Client: The target is a Streptomyces protein containing a TipAS antibiotic-recognition domain. Its sequence is: MGTGAVGNSYEDECRRSLAEEQAKSLAGTNNWEHVDRERVHQDWDVLYREITPFLDGGSLPGDQQIQEFVRRHFDIVCRFYTPSREAYVGMSLFYAEDEAMRAFHDSYHPGLVEFLGAAIKVFAEQGSGFAPSAGEASA

The starting design is an 80-residue minibinder: SREEERRKLMEALLKDLEEWEKKHGIDFKEAVDILREKLAKGEGLSKEEVRRIKETLASQKYGPYFHIFAAYLRAIVRAQ

This is the structural model for those sequences.
Amino acid sequence: MGTGAVGNSYEDECRRSLAEEQAKSLAGTNNWEHVDRERVHQDWDVLYREITPFLDGGSLPGDQQIQEFVRRHFDIVCRFYTPSREAYVGMSLFYAEDEAMRAFHDSYHPGLVEFLGAAIKVFAEQGSGFAPSAGEASA
Amino acid sequence: SREEERRKLMEALLKDLEEWEKKHGIDFKEAVDILREKLAKGEGLSKEEVRRIKETLASQKYGPYFHIFAAYLRAIVRAQ
Repeated sequence: MGTGAVGNSYEDECRRSLAEEQAKSLAGTNNWEHVDRERVHQDWDVLYREITPFLDGGSLPGDQQIQEFVRRHFDIVCRFYTPSREAYVGMSLFYAEDEAMRAFHDSYHPGLVEFLGAAIKVFAEQGSGFAPSAGEASA
Repeated sequence: SREEERRKLMEALLKDLEEWEKKHGIDFKEAVDILREKLAKGEGLSKEEVRRIKETLASQKYGPYFHIFAAYLRAIVRAQ
């Protein structure tokens, strides 16, 4: 039985948190007009290119050096708005579940979505700097 | 209103696509044409139209707006 959906009410919360927080941020910031679109592209591109050798080299998602890449990824996201822990995990789910997002990440490395997603989940369990979850703050 | 929010998001997405086309010479024609037509009619995006826009975006491998475009599309769908 594919039990991911049943045992993953937390994942449903993560998907919901991402969607709600992005929509609220778009509305509250006039569609992210403050974001330097070309700089975030450049920084994501550099990050994804730099992490690729570590996938080929057999690095683990929880390795300190990998977690430093995830901190950089998180910092780029924070230029838009500061996500909750759940919304940040929701980004990993979105990468895996949206065909276009998966294709984009696959263009860097066929294993990137799974590797980055696992690394994001480790970061979300151990890291700091997240906004309160929707359940803790008035949604 | 949800309809107003949807419309504003569709306009923002169209503007970003057009700016990106101009700056980088990338062809988003199908996505732009869909958005222009639906905005002129005051309509939202069908599931098929969302899929076609996503495919156009993915085929061009344009990193700077992909996270943004995906967020706009998600927010548009939520407002419909």

What is the site like?

Consultant: It is mostly helical, with aromatic target residues such as Trp32, Trp44, Phe94 and Phe104 alongside charged ones such as Arg37 and Asp98. The binder meets it mainly through helix 4, helped by helices 1 and 3. Every structure and outcome here is predicted by a model, with nothing measured. Each round mutates the best design so far, called the template.

Client: Round 1 makes Y65I and A70M in helix 4, where Tyr65 rests on target Arg37 and Ala70 on target Phe94. What happens?

Consultant: The pair is predicted to boost binding greatly and enters the template. Ile65 keeps the Arg37 contact, while Met70 reaches target Met101 as well as Phe94. Fuller hydrophobic packing may help, though neither mutation can be credited alone.

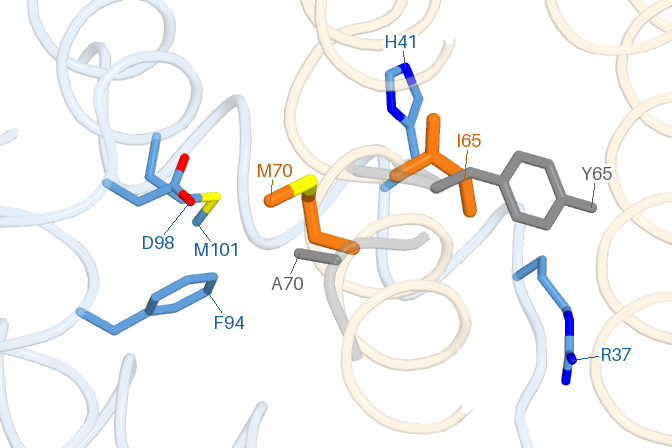
Y65I and A70M near target Arg37, Phe94 and Met101, with old side chains gray, new ones orange and target residues blue. These views use one predicted model apiece and draw its polar contacts as dashes; the description keeps to bonds found in a majority of the models.

Client: Round 2 is P64K. Pro64, in helix 4, lies against target Trp44, Asp45 and Phe104.

Consultant: This scores far below the template. Lys64 forms a salt bridge with Asp45 and touches target His41, Phe104 and Tyr108, but approaches the positive target Arg49. Its length may fit poorly, with repulsion adding to the cost.

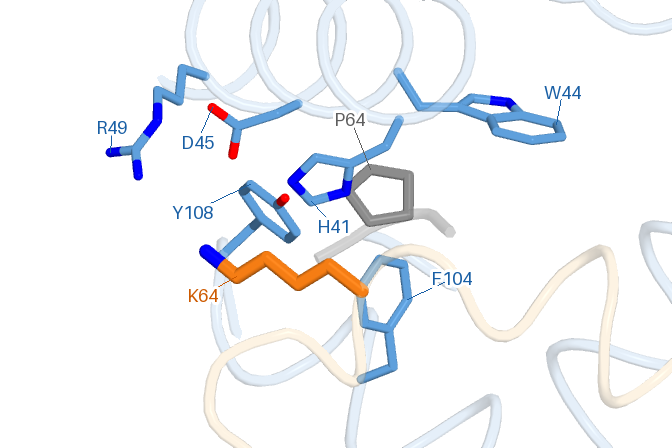
P64K among target His41, Asp45, Arg49 and Phe104.

Client: Round 3 combines K54R and R78Y. Lys54 in helix 3 pairs with target Asp98, and Arg78 in helix 4 touches target Glu20.

Consultant: By the model, this variant is much less likely to bind. Arg54 keeps the salt bridge and adds target Ala100, while Tyr78 shifts to target Ala19. Losing a positive charge near Glu20 could matter, but the two effects are not separated.

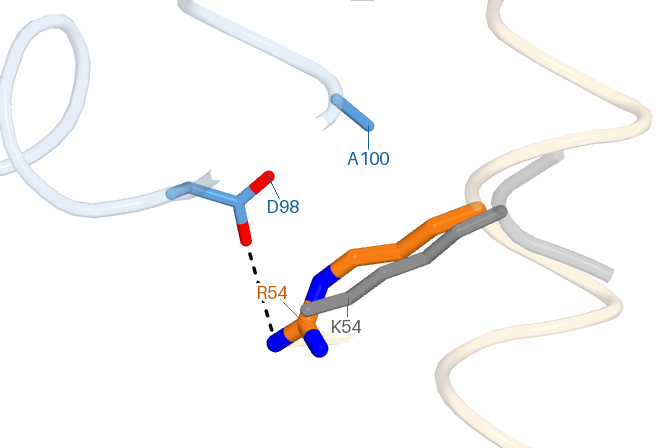
K54R beside target Asp98 and Ala100.

Client: What about round 4, D16L with P64S? Asp16 in helix 1 forms a salt bridge with target Arg37, and Pro64 sits as before.

Consultant: It underperforms in silico. Leu16 touches Arg37 without pairing charges, and Ser64 retains only target Trp44. Either loss could be responsible.

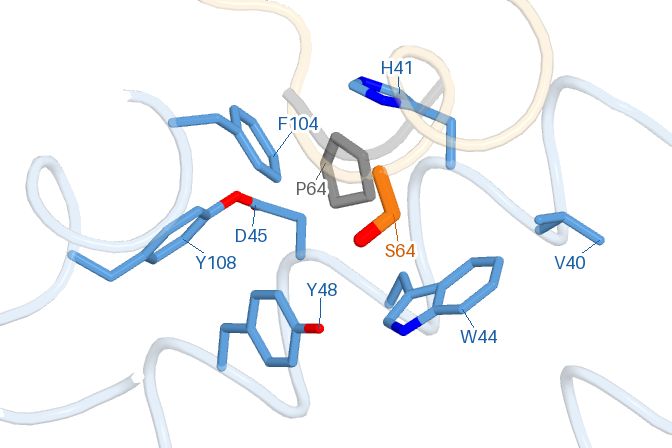
P64S near target Trp44, Asp45 and Phe104.

Client: Round 5 is A12G, in helix 1, where Ala12 leans on target Asn31.

Consultant: It outperforms the template in silico and is carried forward. Gly12 only grazes Asn31, but binder Lys8 gains a backbone hydrogen bond to that residue, and binder Ala75 meets target Ala23. Removing the methyl group may let the binder settle closer.

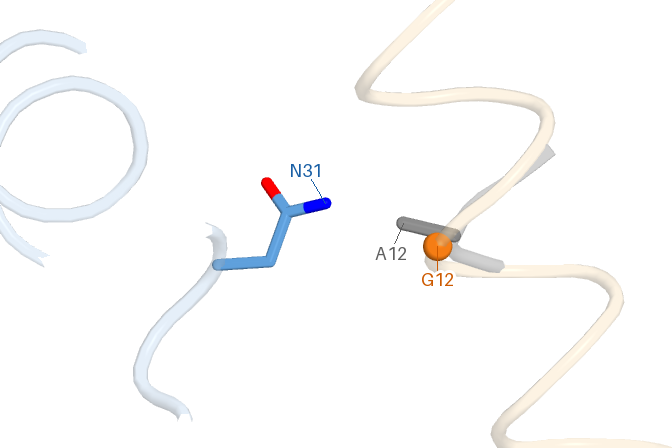
A12G next to target Asn31.

Client: Round 6 tries K8Y and Y62H. Lys8 has that bond to target Asn31, and Tyr62, in a loop, brushes target His41.

Consultant: Predicted binding is about level, so the template stays. Tyr8 keeps the backbone bond and adds a hydrogen bond to target Asn30, and His62 makes a backbone bond to His41. The extra contacts bring no evident benefit.

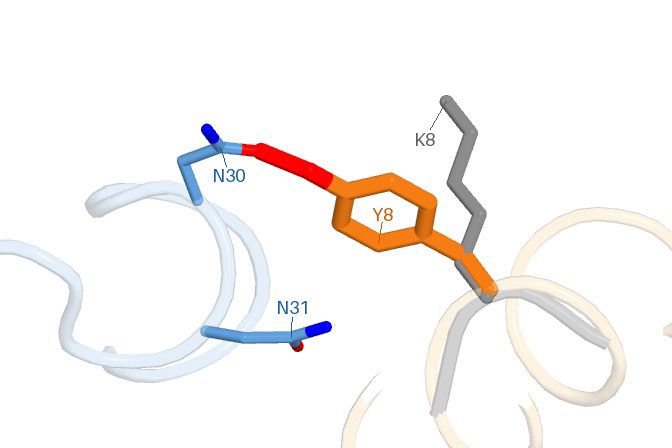
K8Y beside target Asn30 and Asn31.

Client: Round 7 pairs P64R with A71Q. Pro64 contacts target His41, Trp44, Asp45 and Phe104, and Ala71, further along helix 4, contacts target Trp32.

Consultant: The variant is predicted to bind far more weakly. Arg64 holds only His41, while Gln71 adds target Phe94 and a hydrogen bond to target Gln22. Lost packing at 64 is a plausible cause, though crowding at 71 may contribute.

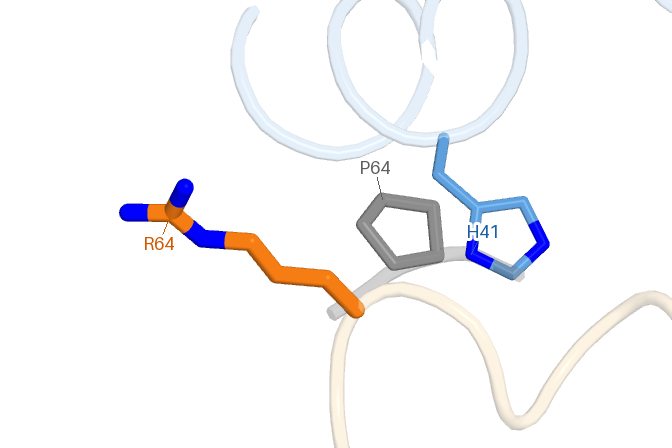
P64R near target His41, with the old binder laid onto the new pose.

Client: In round 8, A58L replaces a helix 3 alanine that hardly reaches target Ala100.

Consultant: It scores about the same and is not kept. Leu58 rests against target Ala100 and Ala103, but binder Tyr72 loses target Leu26, so the changes may cancel.

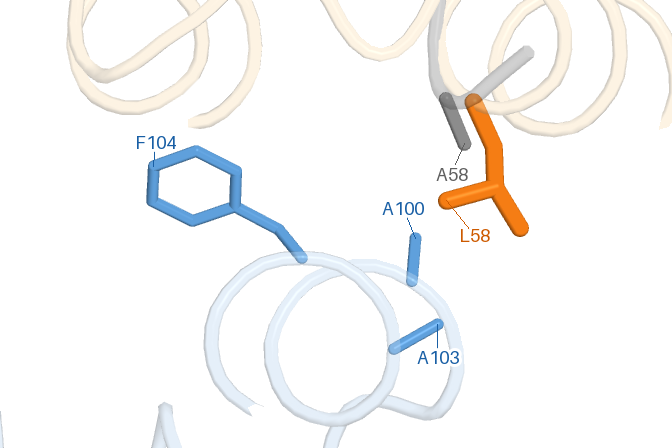
A58L near target Ala100, Ala103 and Phe104.

Client: Round 9 makes I68L and R74K in helix 4. Ile68 touches target Arg37 and Phe80. Arg74 lies along target Leu18 and Phe94 and hydrogen-bonds to target Gln22.

Consultant: The prediction hardly moves, and the template stands. Leu68 trades Phe80 for target Trp32, and Lys74 keeps only Phe94. Both swaps preserve side-chain character, which may be enough.

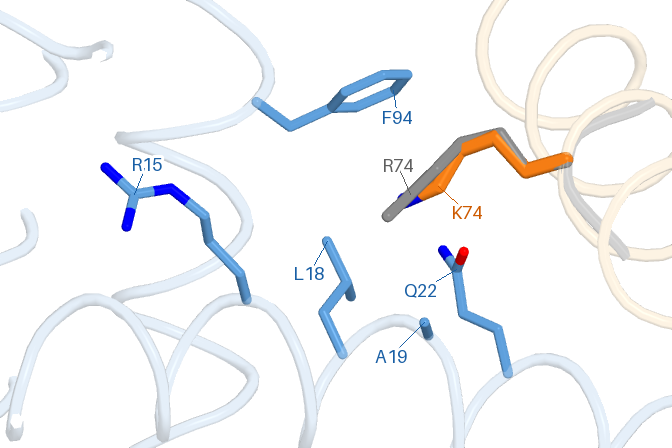
R74K near target Leu18, Gln22 and Phe94.

Client: Round 10 is H67Y with R74V. His67 in helix 4 nestles against target Trp44, Tyr95 and Met101, hydrogen-bonding to Tyr95. Arg74 sits as before.

Consultant: Together they are predicted to diminish binding sharply. Tyr67 leaves Tyr95 and Met101 for target Gln22, Trp32 and Phe80, and Val74 scarcely reaches the target. The larger ring may not fit where histidine does, or valine may be too short.

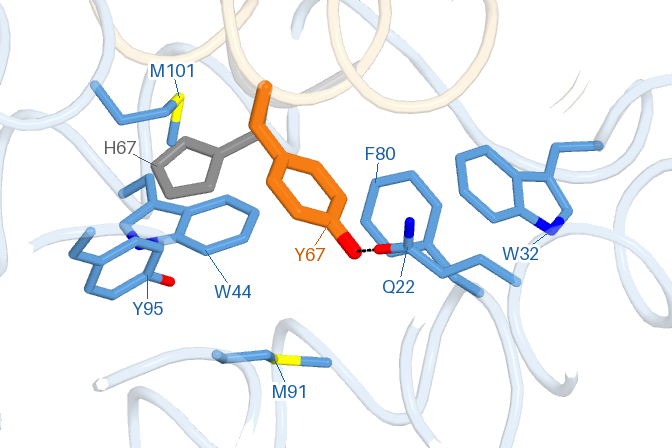
H67Y among target Gln22, Trp32, Trp44, Phe80 and Tyr95.

Client: Round 11 brings Y62P and F66I. Tyr62 skims target His41, and Phe66 in helix 4 covers target Ala100, Met101 and Phe104.

Consultant: This design is predicted to bind more tightly and becomes the template. Pro62 still only skims His41, and Ile66 keeps Met101 and Phe104. Binder Ala58 now meets Ala100, and binder His67 meets Phe104. Proline may stiffen the loop, or the smaller isoleucine may let its neighbors approach.

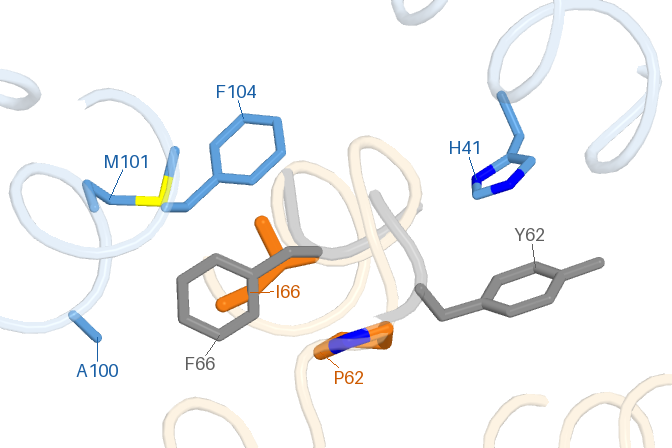
Y62P and F66I near target His41, Ala100, Met101 and Phe104.

Client: And round 12, H67R with A71E? His67 now touches target Trp44, Tyr95, Met101 and Phe104, and Ala71 touches target Trp32.

Consultant: That scores below the template. Arg67 loses Tyr95 and Phe104, although Glu71 gains a hydrogen bond to target Gln22. Placing charges among aromatic residues probably costs more than that bond returns.

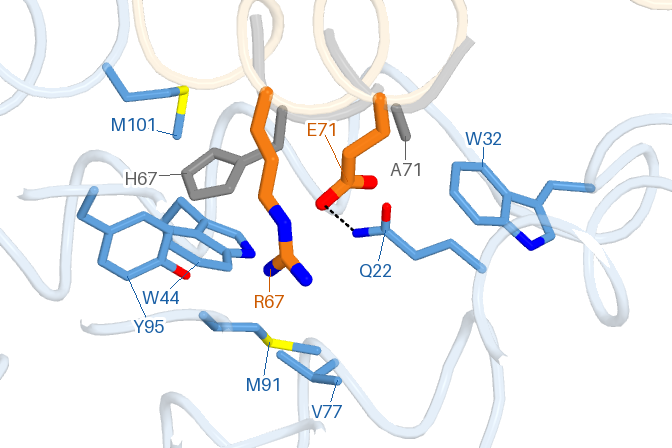
H67R and A71E among target Gln22, Trp32, Trp44 and Tyr95.

Client: Round 13 is I66R, replacing the isoleucine against target Met101 and Phe104.

Consultant: It ties in silico, so isoleucine stays. Arg66 retains only Phe104, perhaps through the hydrocarbon part of its side chain. The position seems tolerant.

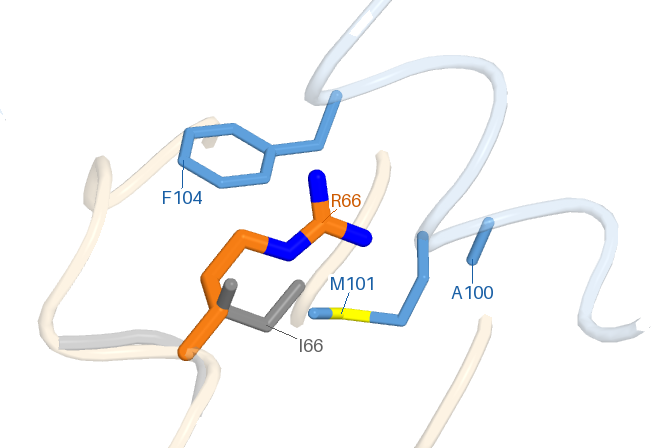
I66R beside target Ala100, Met101 and Phe104.

Client: Round 14 combines L57I and R74K. Leu57 in helix 3 has no consistent target contact, and Arg74 meets target Leu18, Gln22 and Phe94.

Consultant: The model finds it about as likely to bind, and neither mutation is kept. Ile57 remains off the interface, while Lys74 holds Phe94 and the Gln22 hydrogen bond, apparently standing in for arginine.

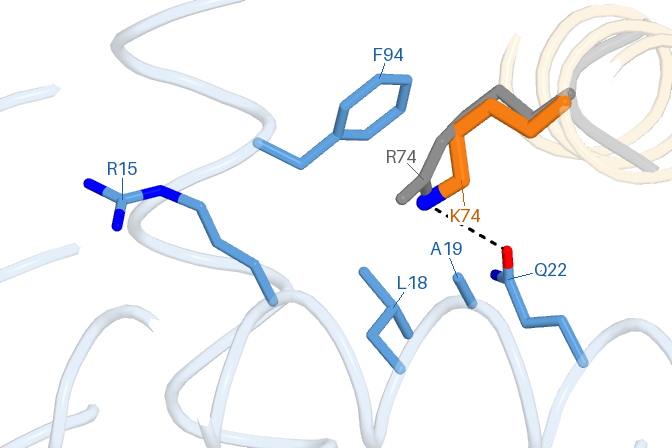
R74K with target Leu18, Gln22 and Phe94.

Client: Round 15 tries P64G and Y72F. Pro64 lies against target His41, Trp44, Asp45 and Phe104. Tyr72 in helix 4 touches target Leu26 and Asn31 and hydrogen-bonds to target Arg37.

Consultant: Predicted binding is essentially unchanged, as is the template. Gly64 makes just a backbone hydrogen bond to His41, and Phe72 keeps the ring's packing without the Arg37 bond. This suggests that avoiding bulk at 64 matters more than proline's particular contacts.

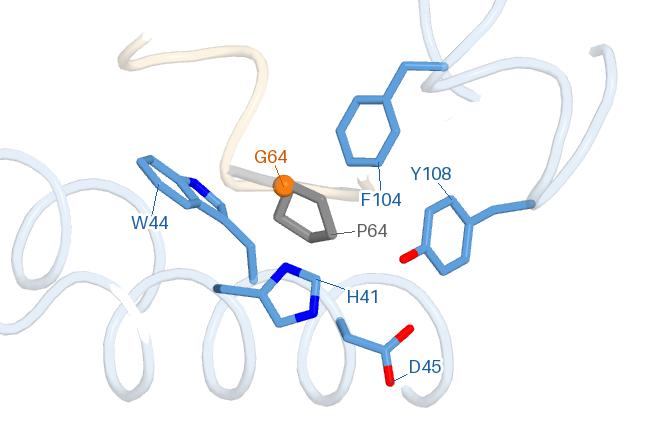
P64G near target His41, Trp44, Asp45 and Phe104.

Client: Round 16 is I68K with A71V. Ile68 rests on target Arg37 and Phe80, and Ala71 on target Trp32.

Consultant: It underperforms by a wide margin in silico. Lys68 hydrogen-bonds to the backbone of target Asn31 but brings its charge close to Arg37, and Val71 touches target Gln22 as well as Trp32. Repulsion, crowding or both could explain it.

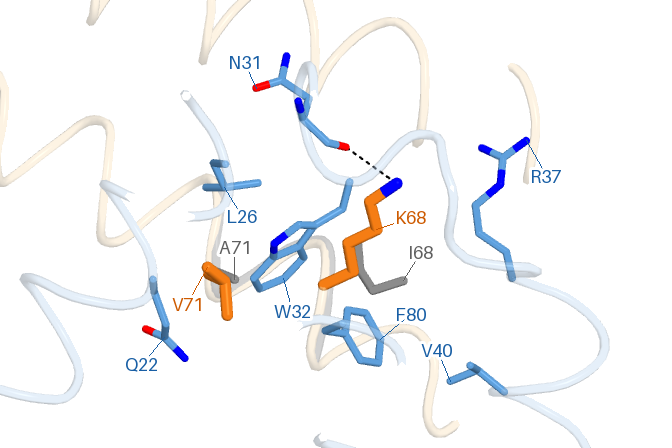
I68K and A71V among target Gln22, Asn31, Trp32, Arg37 and Phe80.

Client: Round 17 makes D16S and P64L. Asp16 pairs with target Arg37, and Pro64 sits as in round 15.

Consultant: Binding is predicted to be much weaker. Ser16 reduces the salt bridge to a hydrogen bond. Leu64 extends to target Tyr48 and Tyr108, but binder Ile65 loses its backbone bond to target His41. Leucine may displace the helix, and the lost charge may also count.

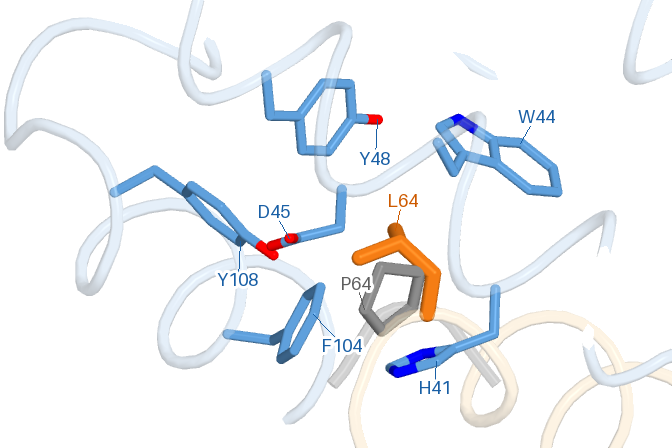
P64L among target His41, Trp44, Tyr48 and Tyr108.

Client: Round 18 is R74K alone, changing the arginine that meets target Leu18, Gln22 and Phe94.

Consultant: It scores level with the template and is not adopted. Lys74 touches only Phe94, so the other contacts appear dispensable.

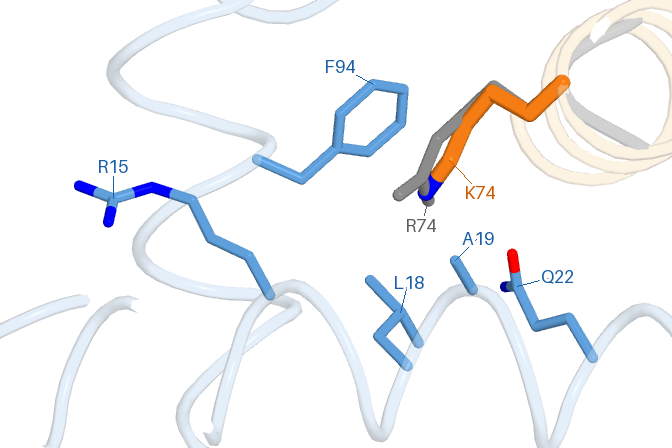
R74K beside target Leu18, Gln22 and Phe94.

Client: Round 19 pairs H67N with I68L. His67 contacts target Trp44, Tyr95, Met101 and Phe104, and Ile68 contacts target Arg37 and Phe80.

Consultant: The model sees little difference, so the template holds. Asn67 keeps only Trp44, and Leu68 lies against target Trp32 and Arg37. The contacts do not explain why losing so much, including the Tyr95 hydrogen bond, costs so little.

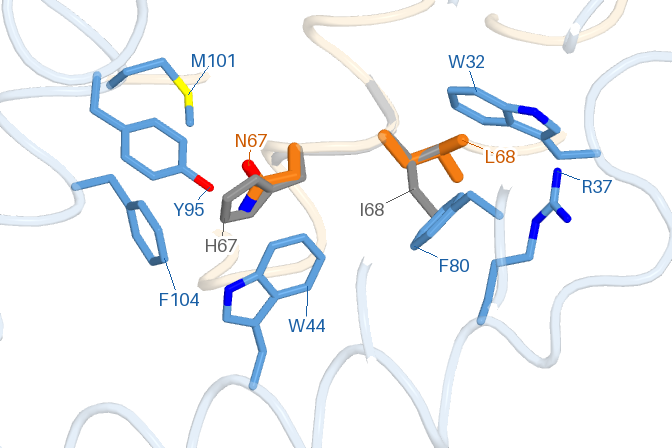
H67N and I68L among target Trp32, Arg37, Trp44, Phe80 and Tyr95.

Client: Which design is best overall?

Consultant: The round 11 template, carrying A12G, Y62P, Y65I, F66I and A70M. It scores far above the start, and its interface is predicted with confidence. Its sequence is: SREEERRKLMEGLLKDLEEWEKKHGIDFKEAVDILREKLAKGEGLSKEEVRRIKETLASQKPGPIIHIFMAYLRAIVRAQ

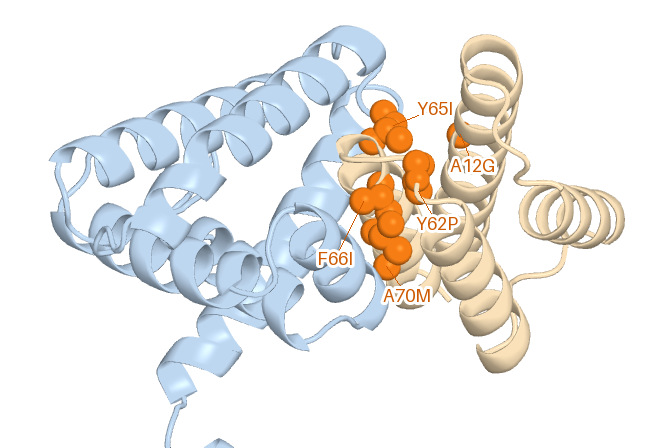
The final complex, with the target pale blue, the binder pale orange and side chains that differ from the start as orange spheres.

Client: What does this target want from a binder?

Consultant: The predictions favor a largely hydrophobic face on helix 4: Ile65 and Ile68 against target Arg37, Ile66 against target Met101 and Phe104, Met70 across target Phe94 and Met101, and an aromatic ring at 72 against target Leu26. They favor compact binder residues in between, namely proline or glycine at 64, histidine or asparagine at 67, and alanine at 71.

Around that face, they favor binder Gly12 beside target Asn31, Pro62 in the binder's loop, binder Asp16 paired with target Arg37, and arginine or lysine at 74. Binder Lys54 and Arg78 are best left facing their acidic partners.

They disfavor bulk at 64 most clearly. Tyrosine or arginine at 67, lysine at 68, larger residues at 71 and loss of the charge at 16 also look unfavorable, though that evidence comes from paired mutations. Added contacts alone do not reliably improve predicted binding.